# Fitting an antibody to a charged and aromatic surface of ISG20L2

A surface that mixes basic side chains with exposed aromatic rings poses a chemical problem: a binder must cover the nonpolar parts while leaving each charge with water or a polar partner. Here the surface belonged to the exonuclease domain of human ISG20L2, and the binder was an antibody Fv. All structures were modeled, and the binding effects estimated from them have not been tested experimentally.

Target sequence: PRKMVAIDCEMVGTGPKGHVSSLARCSIVNYNGDVLYDEYILPPCHIVDYRTRWSGIRKQHMVNATPFKIARGQILKILTGKIVVGHAIHNDFKALQYFHPKSLTRDTSHIPPLNRKADCPENATMSLKHLTKKLLNRDIQVGKSGHSSVEDAQATMELYKLVEVEWEEHLARNPP

Starting antibody: VH: QVQLVQSGAEVKKPGASVKVSCKASGYTFTSYYMHWVRQAPGQGLEWVGWINPYTGDTFYAQKFRGRVTMTRDTSISTAYMELSRLRSDDTAVYYCARSGTYYYDSGPRFDPWGRGTLVTVSS VL: QAVLTQPPSVSGAPGQRVTISCTGSSSDIGLGYDVHWYQQLPGTAPKLLIYENSNRPSGVPDRFSGSKSGTSASLAITGLQAEDEADYYCQSYDSSLEGWVFGGGTQLTVL

Co-folded model of the target and the binder:
């Protein structure tokens, strides 16, 4: 069986008016929630908006951050050939400029059985915070200091495990 | 109608540079990658690289690094590919082609393609 | 050199069925990346024929079909017609090269 990891990324604002989302932190955990990777990442372009309230990224984190090209290479080595779990994972792959096979991707924001367990409409896009509170009875992303990508990746893996058997069987019958 | 319109044929001498343009219409230019693919006479398709028109980021196939530069002008929805230090084996039709930028956009298929720009390098 | 391997040529009579194979590696098709197929008529640009292994864009007849298994993909053409005479290319993404890769192309001749 393929190994499974969960990923979460934090973005900062670059480009005109800070509207482009650029990767500034990435955390990857294994099936048991052990941290495989956790680095601050320096975008290749000027940071206009640290988005600290959400990202947790501050100027001091960028002083010794790993340059994007190097970090991307390290991350891709971890992800290649594995089932990758994330929440709204499209945004993470876009920030990485990375194409992961659809058949190896799991997005907790698009799993109808997970929404049903949380008493949410099947096709609604629910936040990681909401699903984690409802299904794991945990508060994540607490306070004003921004999100922890390690905490978020760990929560994402735990959420997927709640529906793993059902969803893996569904995908085997309905290949993407 | 989605269209990619390319600049006309070019004849160049070895050592020169060429800059080919690709004007997009019928879609949001900055929402898709633009690729360049070349085809030497009687040969197959060879991927040259991509540009993300929104960010300006580029990625080039290893064979072309150091000789190719891809740029764009978002105000006129036009992508450019410049190839320098031309050699006779750079003679080819150069195509632009559009693709999605991420996995969920049904991935990296190329649709549409421009009609191609013939670049001939001869002394 | 083409990363994906295709036969250089195939032929068939009108009305017959032909298949064109596309063989990759563990870093492209074998890793799970989709295969796309392009038709290139003489003197024209390639045109998308099959995407995501088996889907037909609007305007492509249902006699064109695709499949993928393991490290290989296949394009099948049934009810072969004279206008099908063209070059056919498969395409995928390769993680080790971090780029798009094409097959070497297959010249289809209708006899």
């Amino acid at each position: 069986p393929r190994k499974m990891v969960a990923i979460d990324c934090e973005m900062v604002g670059t480009g005109p008016k800070g509207h482009v989302s650029s990767l500034a932190r990435c955390s990857i955990v294994n099936y048991n929630g052990d941290v495989l990777y956790d680095e601050y990442i320096l975008p290749p372009c000027h940071i206009v908006d640290y988005r600290t309230r959400w990202s947790g990224i501050r100027k001091q984190h960028m002083v010794n951050a790993t340059p994007f090209k190097i970090a991307r290479g390290q991350i891709l080595k971890i992800l290649t050939g594995k089932i990758v779990v994330g929440h709204a994972i499209h945004n993470d792959f876009k920030a990485l400029q990375y194409f992961h096979p659809k058949s190896l991707t799991r997005d907790t924001s698009h799993i109808p059985p997970l929404n049903r367990k949380a008493d949410c409409p099947e096709n609604a896009t629910m936040s990681l915070k909401h699903l984690t509170k409802k299904l794991l009875n945990r508060d994540i992303q607490v306070g004003k200091s921004g999100h922890s990508s390690v905490e978020d990746a760990q929560a994402t893996m735990e959420l997927y495990k709640l529906v793993e058997v059902e969803w893996e069987e569904h995908l085997a019958r309905n290949p993407p | 109608q989605v269209q990619l319109v390319q600049s006309g044929a070019e004849v160049k001498k070895p050592g020169a540079s060429v800059k080919v343009s690709c004007k997009a219409s019928g879609y949001t230019f900055t929402s898709y990658y633009m690729h360049w693919v070349r085809q030497a006479p009687g040969q197959g398709l060879e991927w040259v690289g991509w540009i993300n028109p929104y960010t300006g980021d580029t990625f080039y196939a290893q064979k072309f690094r150091g000789r190719v530069t891809m740029t764009r002008d978002t105000s006129i929805s036009t992508a450019y590919m410049e190839l320098s230090r031309l050699r006779s084996d750079d003679t080819a039709v150069y195509y632009c082609a559009r693709s999605g930028t991420y996995y969920y956009d049904s991935g990296p298929r190329f649709d549409p393609w421009g009609r191609g720009t013939l670049v001939t390098v001869s002394s | 050199q083409a990363v994906l391997t295709q036969p250089p040529s195939v032929s068939g009579a009108p009305g017959q069925r032909v298949t064109i194979s596309c063989t990759g590696s563990s870093s492209d098709i074998g890793l799970g990346y989709d295969v796309h197929w392009y038709q290139q008529l003489p003197g024209t640009a390639p045109k998308l024929l099959i995407y995501e292994n088996s889907n037909r864009p609007s305007g492509v007849p249902d006699r064109f079909s695709g499949s993928k298994s393991g490290t290989s993909a296949s394009l099948a053409i049934t009810g072969l017609q004279a206008e099908d005479e063209a070059d056919y290319y498969c395409q995928s993404y390769d993680s080790s090269l971090e780029g798009w890769v094409f097959g070497g192309g297959t010249q289809l001749t209708v006899l």

Numbering runs sequentially along each chain. Antibody residues are marked heavy or light, and unmarked residues belong to the target.

At the start, heavy Y33 and light Y33, Y93 and W100 gathered around the target's F99. CDR-H2 met V20 and Q97, while the CDR-H3 tyrosines reached H90, H100 and D107. Light-chain carboxylates paired with K102 and R72.

## 1. Heavy T55→A and light E52→D

The first variant shortened heavy T55, which rested against V20, and light E52, which formed a salt bridge with K102. Predicted binding was probably weaker, and the starting antibody remained the current lead. The variant could not be placed reliably on the target, so its contacts offered no explanation.

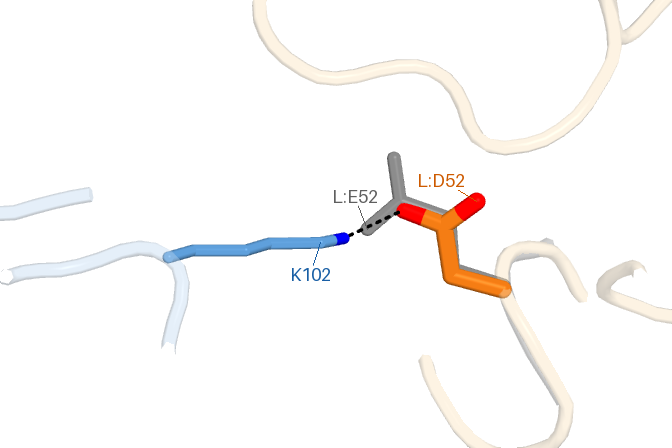
Light E52→D near K102, with the old binder overlaid on the new pose (old side chain gray, new orange, target blue). In every panel, a dashed line is a polar contact in that particular model; only those that persist from model to model count as bonds in the text.

## 2. Heavy S31→A and heavy D57→F

Heavy S31 had no lasting target contact, while heavy D57, in CDR-H2, hydrogen-bonded to Q97. Predicted binding became much stronger, and both changes were carried forward.

The phenylalanine lay against the helical residues F68, K69 and R72, whereas the alanine found no partner. The antibody shifted, bringing heavy Y33 and heavy N52 onto Q97 and taking light Y33 off F99 and H100. Nonpolar packing against a ring and the hydrocarbon stems of two basic residues plausibly drove the gain, although neither change was tested alone.

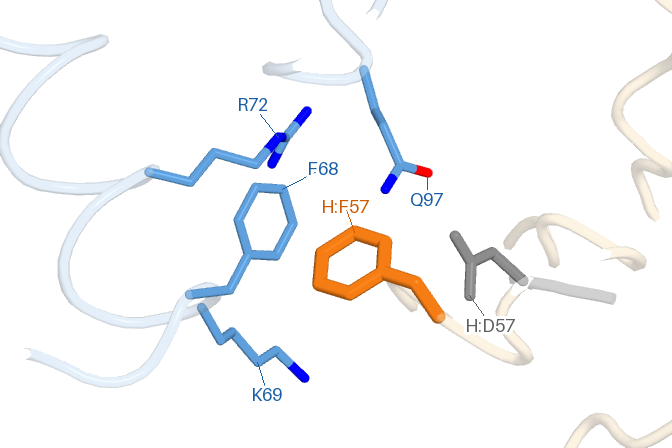
Heavy D57→F beside F68, K69, R72 and Q97.

## 3. Heavy T58→W

Heavy T58 only grazed K69. With tryptophan there, predicted binding was essentially unchanged, and threonine stayed. The indole leaned on K69 and light W100 regained F99, but the added contact brought no evident benefit.

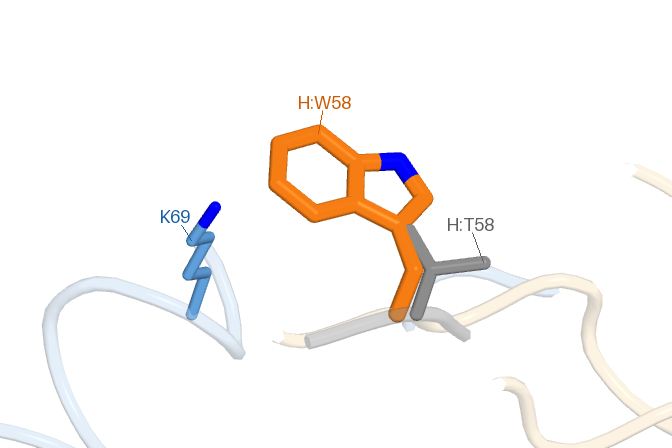
Heavy T58→W beside K69.

## 4. Light W100→I

Light W100, in CDR-L3, had no persistent target contact in the current lead. Isoleucine made predicted binding much weaker and was rejected.

It made no lasting contact either, yet the heavy-chain contacts rearranged: heavy Y33 left Q97 and heavy F57 left K69, while CDR-H3 gained F93 and K94. The large indole may have braced the loops where the two chains met, a role too big for isoleucine.

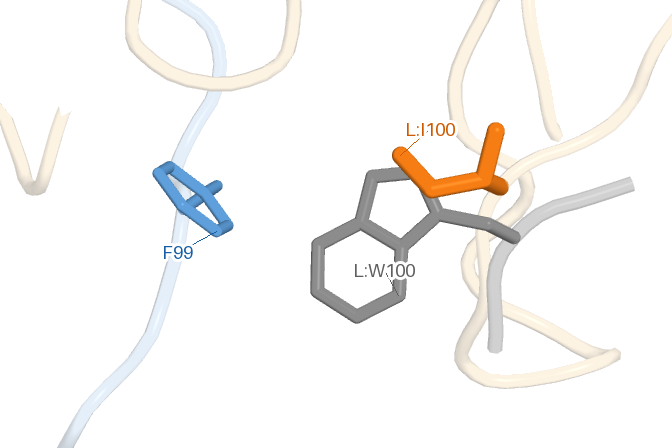
Light W100→I near F99.

## 5. Heavy F57→D and light E52→D

Heavy F57 covered F68, K69 and R72, and light E52 paired with K102. Aspartate at both positions weakened predicted binding, so the current lead stood.

Heavy D57 returned to its hydrogen bond with Q97, and light D52 kept the salt bridge. Lost packing on the helix was the likelier cause, though a cost from the shorter light-chain acid could not be excluded.

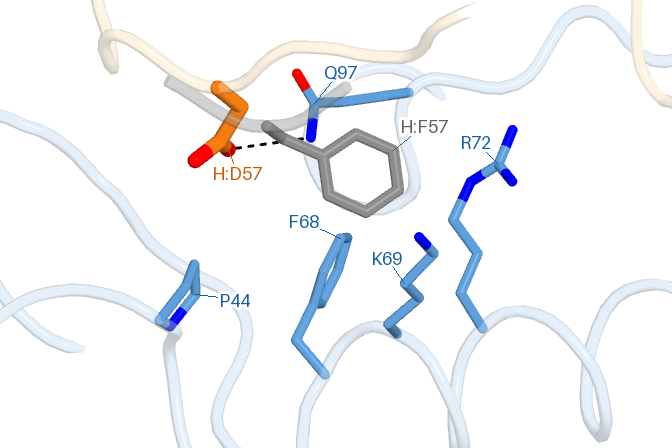
Heavy F57→D with P44, F68, K69, R72 and Q97.

## 6. Heavy T58→E

Glutamate replaced the threonine at the fringe of K69. Predicted binding was slightly stronger, and the change was kept. The new residue also just brushed K69, so packing did not explain the gain. Attraction between opposite charges could, which would fit the lack of benefit from neutral tryptophan.

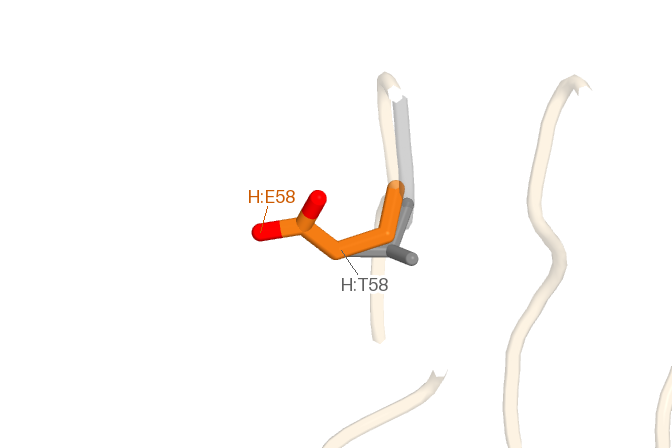
Heavy T58→E, with no target residue close enough to be drawn.

## 7. Heavy F59→Y

This change added a hydroxyl to a CDR-H2 ring lying against K69. The result was weaker predicted binding, and phenylalanine was retained.

Tyrosine still touched K69, but its neighbors in the loop lost contacts with P16, C45 and R72. Accommodating the polar hydroxyl may have displaced the loop.

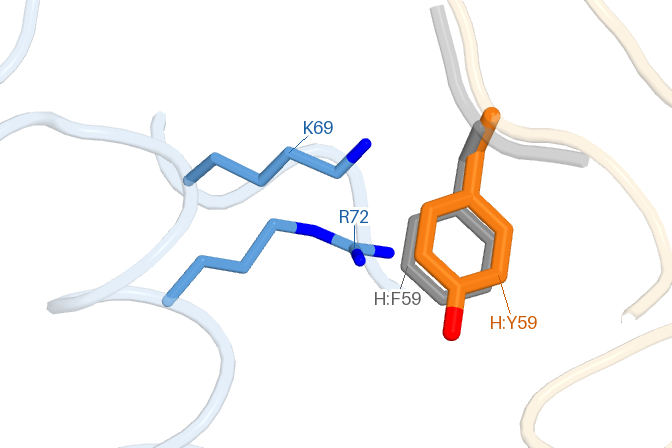
Heavy F59→Y beside K69 and R72.

## 8. Heavy Y33→F and heavy S106→Q

Heavy Y33, in CDR-H1, pressed against Q97, while heavy S106, in CDR-H3, had no regular partner. Predicted binding stayed about level, and neither change was adopted.

Phenylalanine preserved the Q97 contact, and glutamine remained unengaged. A new salt bridge from heavy D105 to K94 may have helped balance packing lost at K69 and H90.

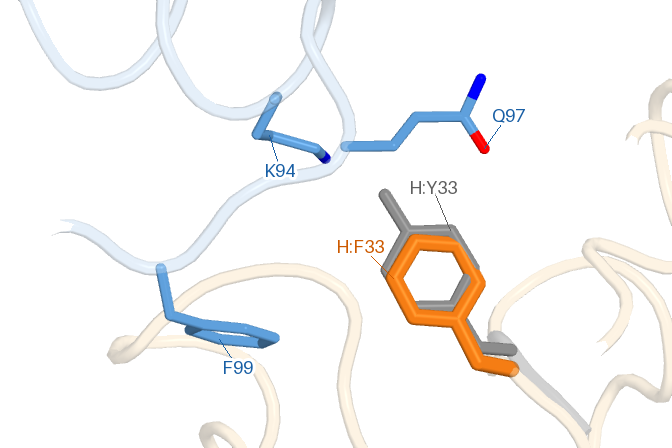
Heavy Y33→F with K94, Q97 and F99.

## 9. Heavy Y33→F

The ring against Q97 now lost its hydroxyl with no accompanying change. Predicted binding weakened, and tyrosine stayed.

Phenylalanine again met Q97, but heavy Y102 and heavy Y103 left H90, and heavy F59 left K69. The hydroxyl perhaps helped position nearby loops. The comparison also suggested that heavy S106→Q had offset this cost in variant 8.

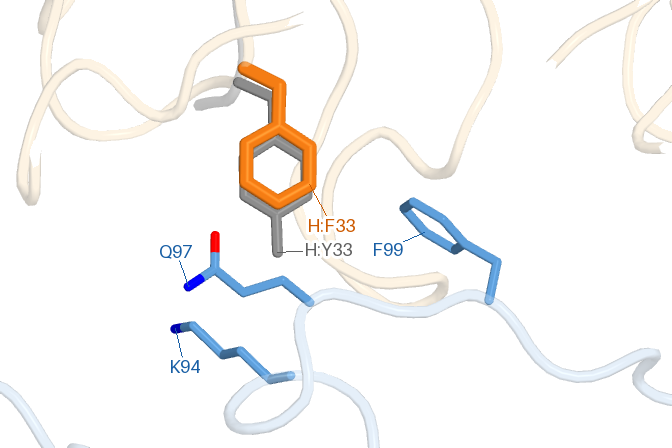
Heavy Y33→F near K94, Q97 and F99.

## 10. Heavy S106→Q, light D34→E and light N55→E

Of these residues, only light D34, in CDR-L1, consistently engaged the target, through a salt bridge with K102. The combination left predicted binding much the same and was set aside.

Light E34 lay along K102 and hydrogen-bonded to its backbone, while the other new residues made no lasting contact. One way of holding the lysine seemed to have replaced another of similar worth.

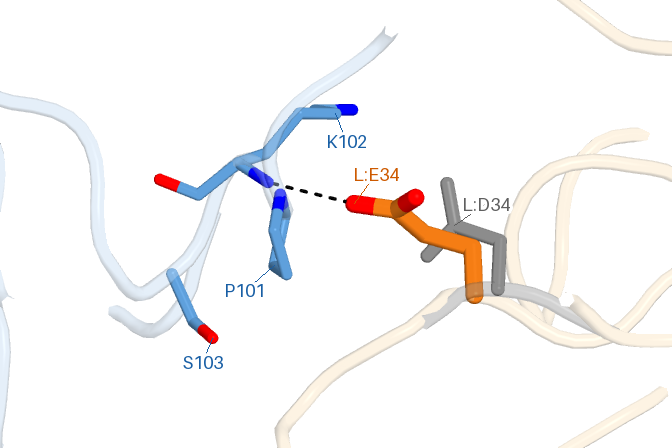
Light D34→E beside P101, K102 and S103.

## 11. Heavy F57→L and light D34→E

In the current lead, heavy F57 touched F68, K69, R72 and Q97, and light D34 paired with K102. Together the changes gave slightly stronger predicted binding, and both were carried forward.

Leucine settled against P44, F68 and K69, and glutamate again bonded to the K102 backbone. Heavy Y33 and heavy W50 gained F99 and heavy E58 made a backbone hydrogen bond with K69, although heavy N52 released Q97. The smaller hydrophobe may have let the heavy chain seat differently, but the credit could not be divided.

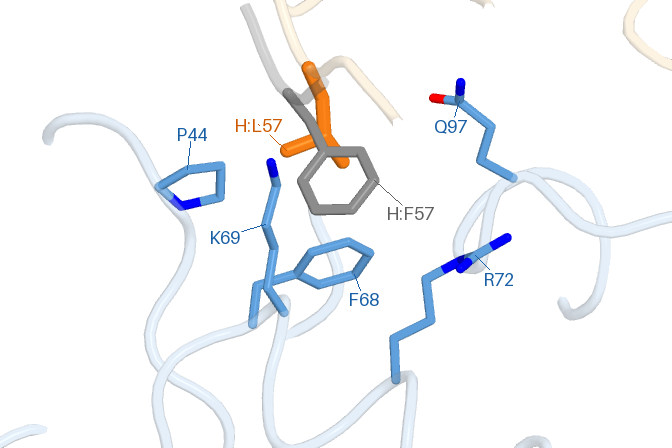
Heavy F57→L with P44, F68, K69, R72 and Q97.

## 12. Heavy A31→D, heavy L57→F and heavy F59→W

Heavy A31 lacked a steady partner, heavy L57 met P44, F68 and K69, and heavy F59 met K69, R72 and Q97. Predicted binding hardly moved, leaving the current lead in place.

The aspartate stayed unengaged and the tryptophan touched only K69, while heavy F57 reached F68, K69, R72 and Q97. The larger rings apparently just redistributed the packing.

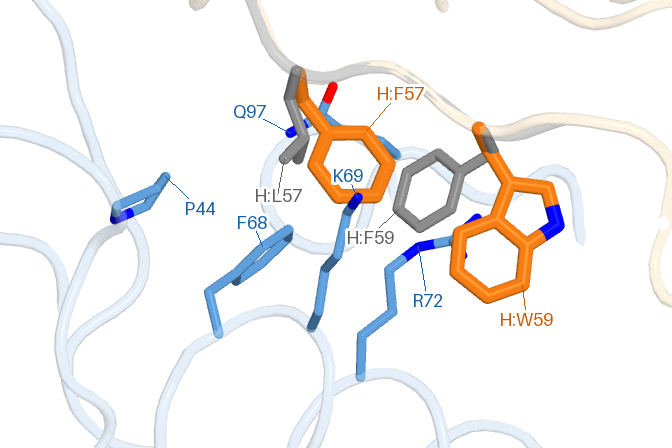
Heavy L57→F and heavy F59→W with P44, F68, K69, R72 and Q97.

## 13. Heavy Y54→V and light E34→Y

Heavy Y54 rested on V20 and hydrogen-bonded to the H19 backbone, while light E34 bonded to the K102 backbone. This variant showed weaker predicted binding and was dropped.

Valine kept V20 but could not make the bond to H19. Light Y34 preserved the backbone bond and added contact with P101 and K102. Losing either the H19 bond or the negative charge near K102 could have accounted for the decline.

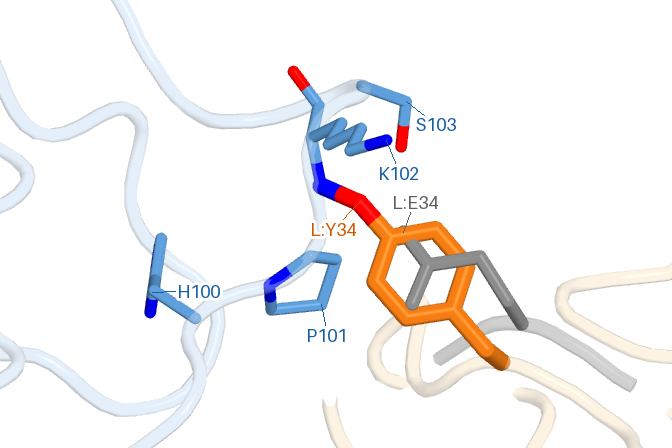
Light E34→Y beside H100, P101, K102 and S103.

## 14. Heavy A31→S, heavy Y33→F and light E98→S

Heavy Y33 lay against Q97 and F99, whereas heavy A31 and light E98 had no stable contact in the current lead. No clear difference in predicted binding emerged, and the changes were not kept.

Phenylalanine held both contacts, and neither serine engaged the target. Heavy N52 recovered Q97 as heavy W50 lost F99, among other exchanges that may have canceled out.

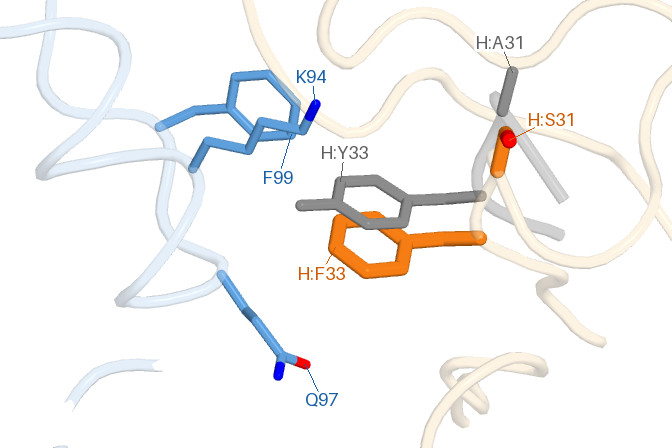
Heavy Y33→F and heavy A31→S with K94, Q97 and F99.

## The resulting antibody and the target's preferences

Variant 11 was the best overall, with much stronger predicted binding than the start. It carried heavy S31→A, heavy D57→L, heavy T58→E and light D34→E, and its interface was modeled with confidence.

Final antibody: VH: QVQLVQSGAEVKKPGASVKVSCKASGYTFTAYYMHWVRQAPGQGLEWVGWINPYTGLEFYAQKFRGRVTMTRDTSISTAYMELSRLRSDDTAVYYCARSGTYYYDSGPRFDPWGRGTLVTVSS VL: QAVLTQPPSVSGAPGQRVTISCTGSSSDIGLGYEVHWYQQLPGTAPKLLIYENSNRPSGVPDRFSGSKSGTSASLAITGLQAEDEADYYCQSYDSSLEGWVFGGGTQLTVL

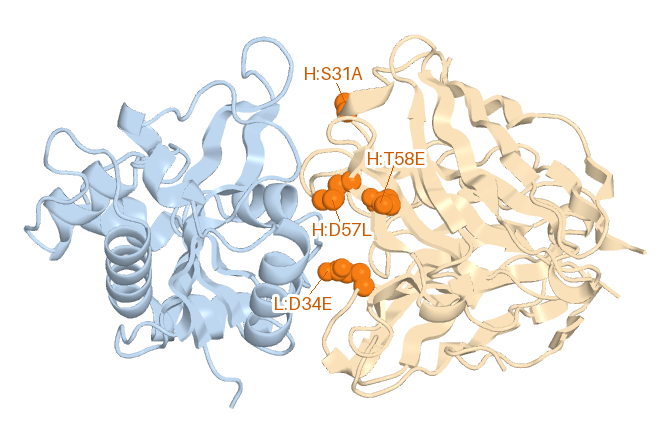
The final complex, with the target pale blue, the antibody pale orange and side chains that differ from the start as orange spheres.

The predictions favored a nonpolar residue, leucine or phenylalanine, at heavy 57 against F68 and K69, followed by glutamate at heavy 58, which ultimately formed a salt bridge with K69, and phenylalanine at heavy 59. Aromatic residues carried much of the remaining interface: heavy Y33 and heavy W50 at Q97 and F99, light W100 at F99, heavy Y54 at H19 and V20, and the CDR-H3 tyrosines at H90. Near K102, the favored designs kept acids at light 34 and light 52.

The predictions argued against isoleucine at light 100, tyrosine at heavy 59 and phenylalanine as a lone change at heavy 33. On the less direct evidence of paired changes, they also disfavored aspartate at heavy 57 or light 52, and valine at heavy 54 combined with tyrosine at light 34.